Student: The target is a Ryanodine receptor Ryr domain-containing protein from Prevotellaceae.

Target sequence: MPLYNIGRLLEKNNLSVSRRYDSTTEDIARLLAKGNQLIAVIDNTQLLHDLAEDTTQPNHAVAISSISIESDEIILFNPYTEEELTTYRLSSFVKAWAQSNHYIIVVNTTDRFIYEPYPICLDDVQLDDDLTELQEAIAENAHEIWAKARTDQGWTYGPERNDQKKETPDMVPYCNLPESEKLYDREMAMQTLKLVKKLGFEIKKKM

Starting minibinder: MDDKYSVELIYELRPDGSHSVLVIVRDKKGKPRRVRLISAPGEEVAPSTIIFYAEVIIQALEEEEQ

Predicted structure:
Amino acid sequence: MPLYNIGRLLEKNNLSVSRRYDSTTEDIARLLAKGNQLIAVIDNTQLLHDLAEDTTQPNHAVAISSISIESDEIILFNPYTEEELTTYRLSSFVKAWAQSNHYIIVVNTTDRFIYEPYPICLDDVQLDDDLTELQEAIAENAHEIWAKARTDQGWTYGPERNDQKKETPDMVPYCNLPESEKLYDREMAMQTLKLVKKLGFEIKKKM
Amino acid sequence: MDDKYSVELIYELRPDGSHSVLVIVRDKKGKPRRVRLISAPGEEVAPSTIIFYAEVIIQALEEEEQ
């Protein structure tokens, strides 16, 4: 089952669900303190044993009830092995959690919903220089997709954005976009390529 | 998945004033999985918490069918 399918029943019941990679134990503490409920995806073998072997039970969902970073403790519901909330060593959980690239499903069950964008930080990821051509192609095509969708909705060029007339200065070919707009498209392309690499995928151009 | 599972709740007020809810999820074969949720004294277990833990159990039942 793809990881993004975990939590779909909650979405069908109109609960607010978001999904995150590269989370930290501090993120868990912060999200719990805000009243969210969390599912983590782990290797269950790593949680139950301190193994050096290649034995794995990947993609196992556990509920997080509470965390104490200072005490090296986390309380989980692990339905594979228990019927009650159980305390585990936080350090053991973190090792098991690394299997999914620290993936969590965040469920907002409170009446006070405040959306706060929190993209994965990719500053430590370096792209190979040979991906610059691909980055530029992605950026230009993203603009073309946006422009086509806007054109289909009746938007045309205007020197200033006017929502009532459906006019925008960005209704031009990519090469005629202001440099600031091109940089935005390039940044989105770069972040996408970095995330692919961060999650353990490779991008190779065929000869 | 909508009709594939049933959920049963067994509510208990404990002597210390805490509330206990046993969440029992059964698949189409009738095999149960369960979790006991215990509140602080004087507090209830929220319905959204119950739904959340039922989802976690359903995910475990899906894992077992593979």

All structures and binding effects here are computed, not measured, and may be mistaken.

What does I51L do to affinity?

Tutor: It raises predicted affinity, and this mutant becomes the reference, the design to beat. Ile51, on the binder's helix, only grazes target Leu10 and Leu15, whereas leucine rests against target Leu10 and Asn13. Branching farther from the backbone may help it reach them.

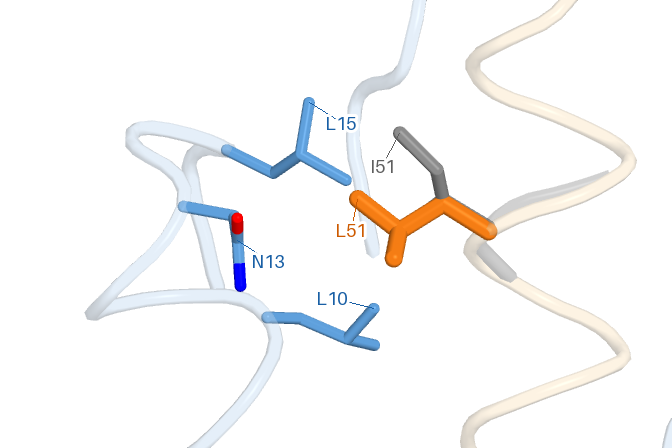
I51L beside target Leu10, Asn13 and Leu15, with the old side chain gray, the new orange and target residues blue. These views use one predicted model apiece and draw its polar contacts as dashes; the text goes by what most predictions agree on, which may be fewer bonds.

Student: Is binding gained or reduced with M1Y, R33I, E55F and Q59W?

Tutor: Greatly reduced, in the prediction. In the reference, binder Glu55 lies against target Gly7, Leu9 and Leu10, and binder Gln59 against target Ile6 and Ala61. Large rings might crowd these spots, but the mutant cannot be placed reliably, so the cause stays open.

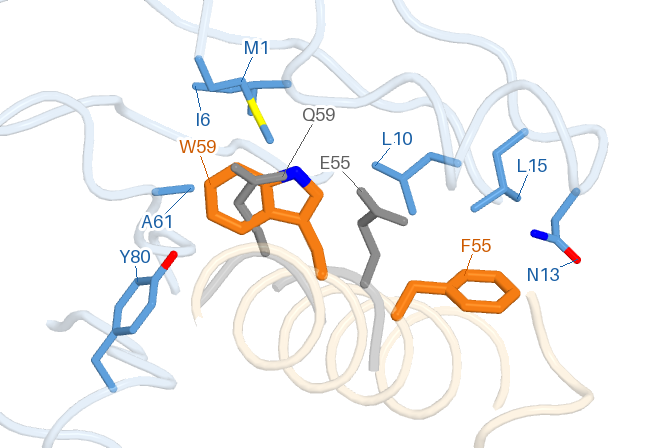
E55F and Q59W near target Ile6, Leu10, Asn13 and Ala61.

Student: Is the effect of R34L, V56L, E63D and E64T positive, negative or null?

Tutor: Negative, as modelled. Binder Leu34 cannot keep arginine's salt bridge to target Glu83, and Leu56 loses valine's contact with target Phe77. The shorter binder Asp63 still hydrogen-bonds to target Tyr80, but no longer to His60 or the Ala61 backbone. Any of these could contribute.

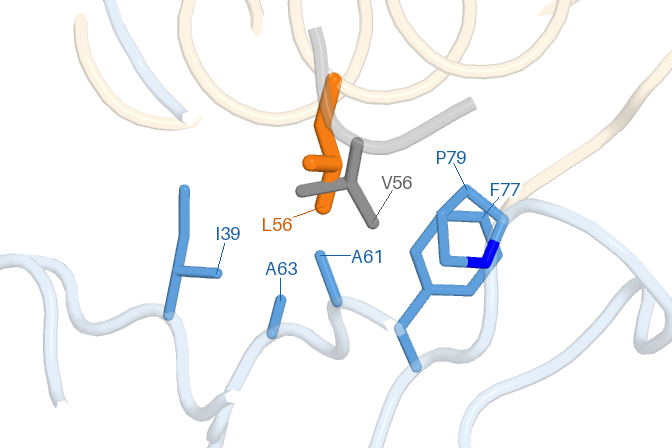
V56L among target Ile39, Ala63, Phe77 and Pro79.

Student: What do R33M, L51I, Y53H and I58K do to affinity?

Tutor: They are predicted to reduce it. Binder Tyr53 covers target Ala63, Phe77 and Leu85, while the smaller, more polar histidine meets only Phe77. L51I also undoes the earlier gain, so the cost may be shared.

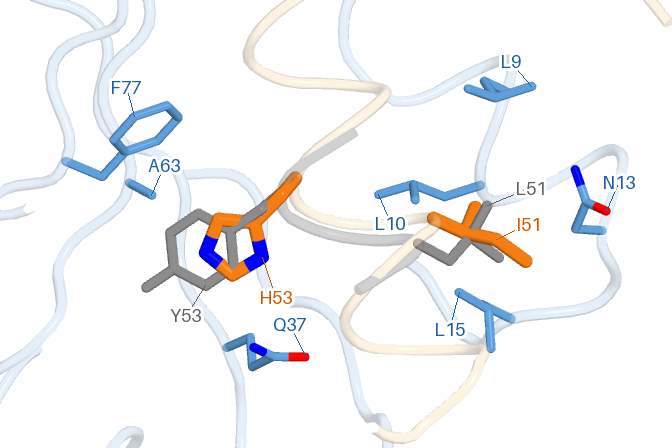
L51I and Y53H with target Leu10, Asn13, Ala63 and Phe77.

Student: Is binding gained or reduced with F52N?

Tutor: Reduced, by the prediction. From the binder's helix, Phe52 spreads across target Gln37, Leu38, Ile39, Ala63 and Val107. Asparagine keeps only Gln37 and Ile39, and a small polar amide probably makes a poor cover for this largely hydrophobic surface.

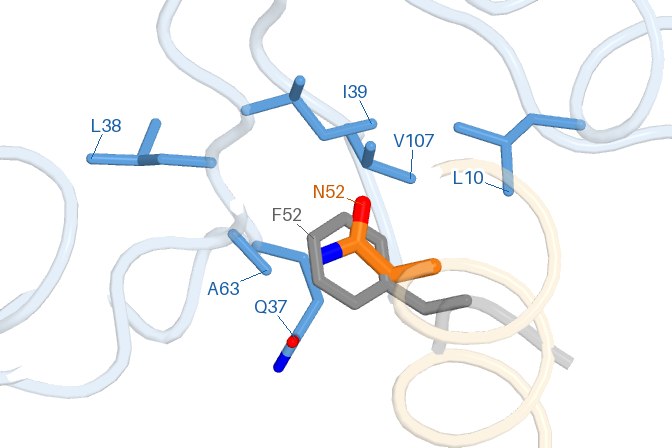
F52N facing target Gln37, Leu38, Ile39, Ala63 and Val107.

Student: Are V35A, Y53L, E64W and Q66Y together positive, negative or null?

Tutor: Strongly negative for predicted binding, with no dependable bound arrangement. Binder Val35, on a strand, and Tyr53 both touch target Phe77 in the reference. Shrinking both may uncover that ring, though the other mutations could matter too.

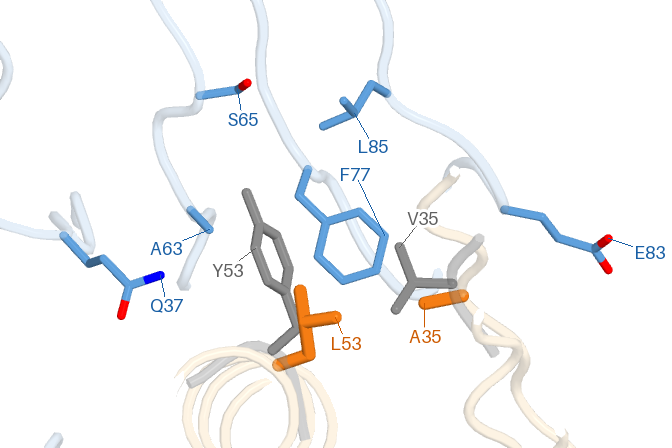
Y53L and V35A around target Ala63, Phe77 and Leu85.

Student: What does I57L do to affinity?

Tutor: It raises computed affinity and joins the reference. Both side chains reach from the helix to target Phe77, and binder Val56 even loses touch with target Ala63, so the contacts don't explain the gain. Leucine's greater preference for helices may help.

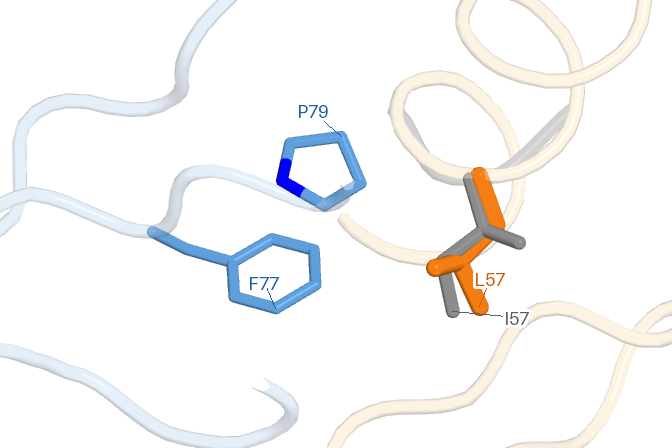
I57L beside target Phe77 and Pro79.

Student: Is binding gained or reduced with M1F, E44T, A54V and E63K?

Tutor: Gained, as modelled, and all four carry forward. Binder Lys63 stays against target His60 and Tyr80, trading glutamate's hydrogen bonds for one to the target's Pro58 backbone. Binder Phe1 keeps methionine's contact with target Leu9, which Val54 now brushes, while Thr44 makes no lasting contact. No single mutation can take the credit.

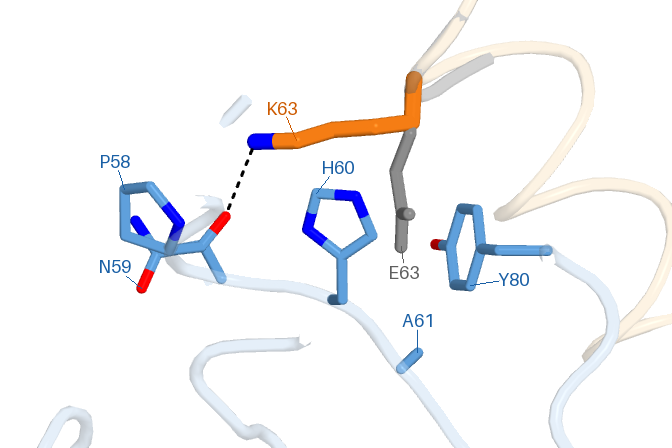
E63K with target Pro58, His60 and Tyr80.

Student: Is the effect of S20A, P47D, S48T and E64D positive, negative or null?

Tutor: Positive in the prediction, making this the reference. Binder Thr48 touches target Thr109, as serine does, and adds a hydrogen bond to its backbone. The other positions make no stable target contact but might affect the binder's fold, so that bond is only a candidate explanation.

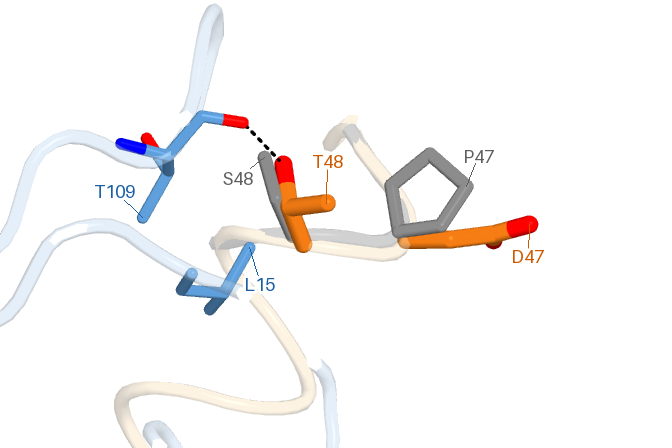
S48T and P47D near target Leu15 and Thr109.

Student: What do L13E, T48S, L51I and K63D do to affinity?

Tutor: They lower expected affinity. Binder Ser48 gives up the bond to target Thr109, Ile51 loses target Leu9 and Leu10, and Asp63 loses target Pro58 and Asn59 while bonding to Tyr80. These losses along the helix may add up.

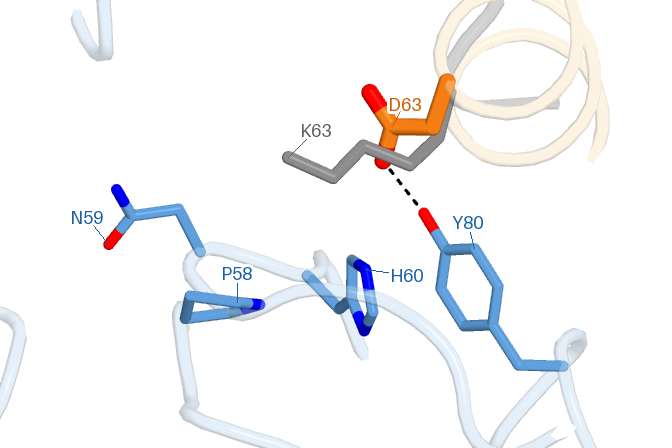
K63D beside target Pro58, Asn59, His60 and Tyr80.

Student: Is binding gained or reduced with F1I?

Tutor: Neither; predicted binding is about the same, and the reference keeps Phe1. Isoleucine loses the ring's contact with target Leu9, suggesting that this contact at the binder's tip contributes little.

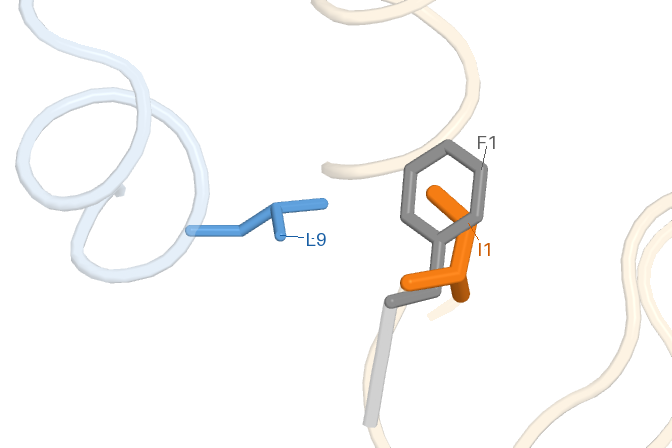
F1I near target Leu9.

Student: Is K63L positive, negative or null?

Tutor: Negative for computed affinity. Leucine still lies against target His60 and Tyr80, but loses Asn59 and the bond to the Pro58 backbone. Lysine's long chain ends in an amine that can donate to a backbone carbonyl, which is probably its advantage.

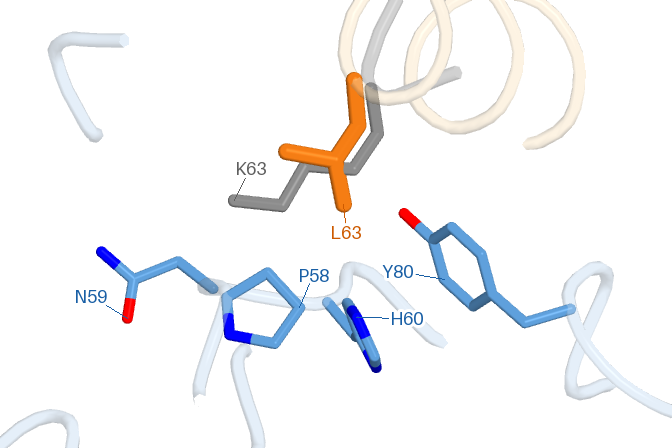
K63L with target Pro58, Asn59, His60 and Tyr80.

Student: What do R36E, F52M, V56L and A60P do to affinity?

Tutor: They sharply reduce predicted affinity, leaving no trustworthy complex to inspect. The binder loses its Phe52 ring, and proline may distort the helix where Ala60 meets target Pro79 and Tyr80. Neither explanation is tested alone here.

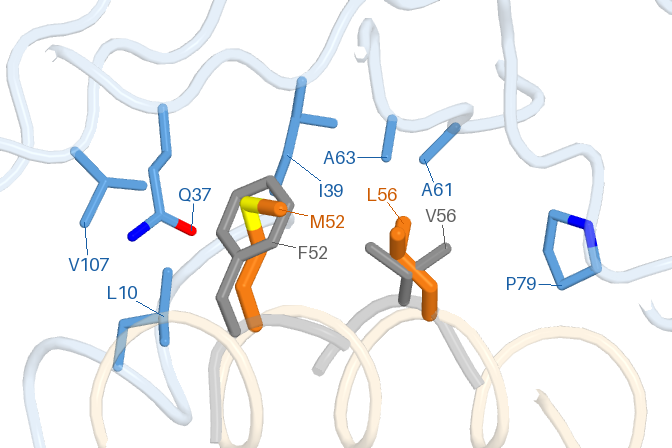
F52M and V56L among target Ile39, Ala63, Pro79 and Val107.

Student: Is binding gained or reduced with A60L?

Tutor: Reduced, as modelled. Leucine touches target Pro79 and Tyr80 just as alanine does, but other contacts go, including binder Arg33's hydrogen bond to the Pro79 backbone. The extra bulk may nudge the surfaces apart.

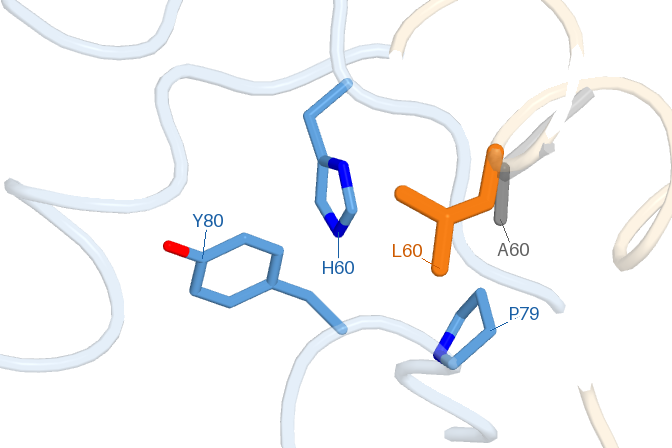
A60L beside target His60, Pro79 and Tyr80.

Student: Is the effect of R34P, Y53W, L57I and A60S positive, negative or null?

Tutor: Very negative in the prediction, and the binder's placement is too uncertain to read contacts. Proline cannot make binder Arg34's salt bridge to target Glu83 and may disrupt the strand. Tryptophan could crowd target Phe77, and L57I reverses an earlier gain.

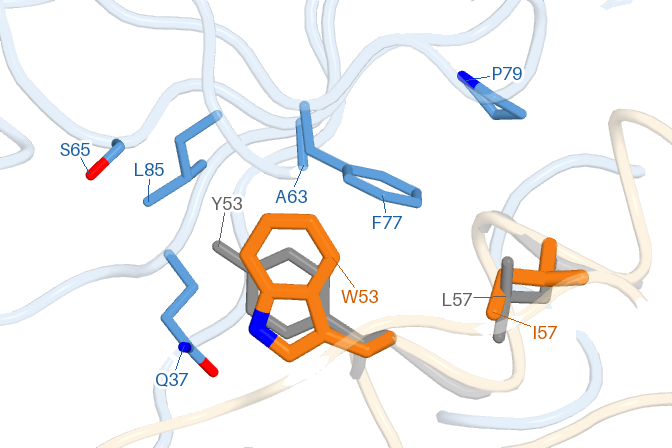
Y53W and L57I around target Ala63, Phe77 and Leu85.

Student: What do R33Q, R36E, T49V and F52L do to affinity?

Tutor: They cut modelled affinity steeply. Binder Val49 lacks threonine's hydroxyl for bonding to target Gln37, and Leu52 misses target Leu38 and Val107. The binder's strand also loses both its backbone hydrogen bond and its salt bridge to target Glu83, so the damage looks widespread.

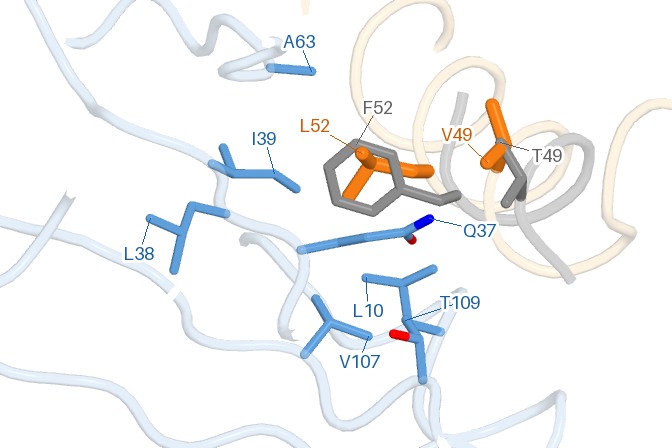
F52L and T49V facing target Gln37, Leu38, Ile39 and Val107.

Student: Is binding gained or reduced with E55F?

Tutor: Greatly reduced, by the prediction. Binder Glu55 hydrogen-bonds to the backbone of target Gly7 and Leu9. Phenylalanine settles against target Leu9, Leu10 and Asn13 but cannot make those bonds, and binder Thr48 loses its bond to target Thr109. Hydrophobic contact apparently fails to compensate.

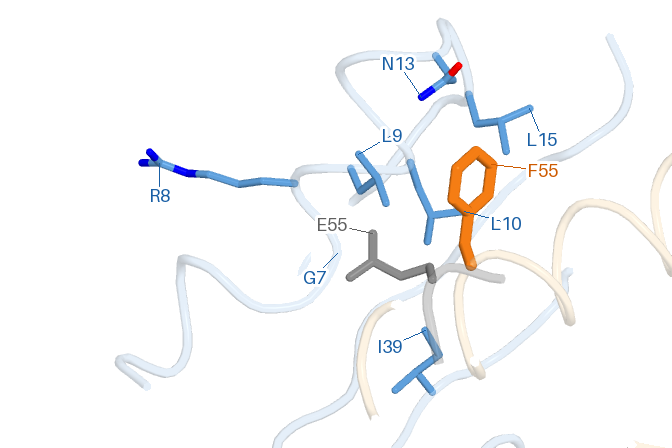
E55F beside target Gly7, Leu9, Leu10 and Asn13.

Student: Which design comes out best, and what does this target want?

Tutor: The best carries M1F, S20A, E44T, P47D, S48T, I51L, A54V, I57L, E63K and E64D. Its interface is confidently modelled, and it is predicted to bind far better than the start.

Final sequence: FDDKYSVELIYELRPDGSHAVLVIVRDKKGKPRRVRLISAPGETVADTTILFYVEVLIQALEKDEQ

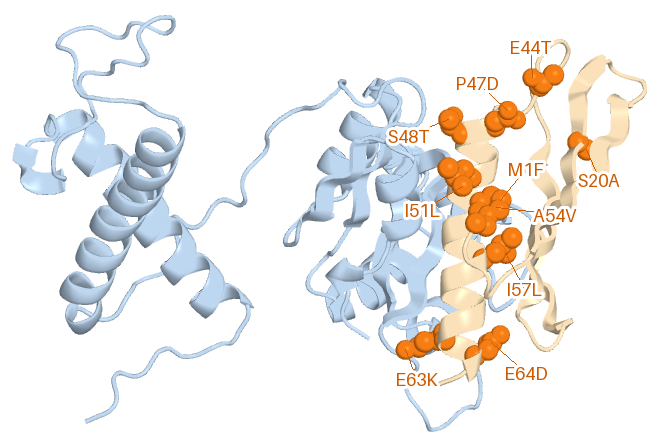
The final complex, with the target pale blue, the binder pale orange and side chains that differ from the start as orange spheres.

Tutor: The predictions favor a binder helix with a hydrophobic face: aromatic Phe52 over target Ile39, Ala63 and Val107, Leu51 against target Leu10, and Leu57 on target Phe77. Binder Tyr53 and Val56 also cover Phe77, though they change only alongside other mutations. A small Ala60 suits the spot by target Pro79 and Tyr80.

Around that face, they favor polar groups that reach the target's backbone: binder Glu55 to Gly7 and Leu9, Lys63 to Pro58 and, less certainly, Thr48 to Thr109. Combined mutants also suggest keeping the binder strand's Arg34 and Arg36 against target Glu83. They argue against a small polar residue at binder position 52, hydrophobic replacements at 55 or 63, bulk at 60 and, probably, proline within the contacting strand or helix.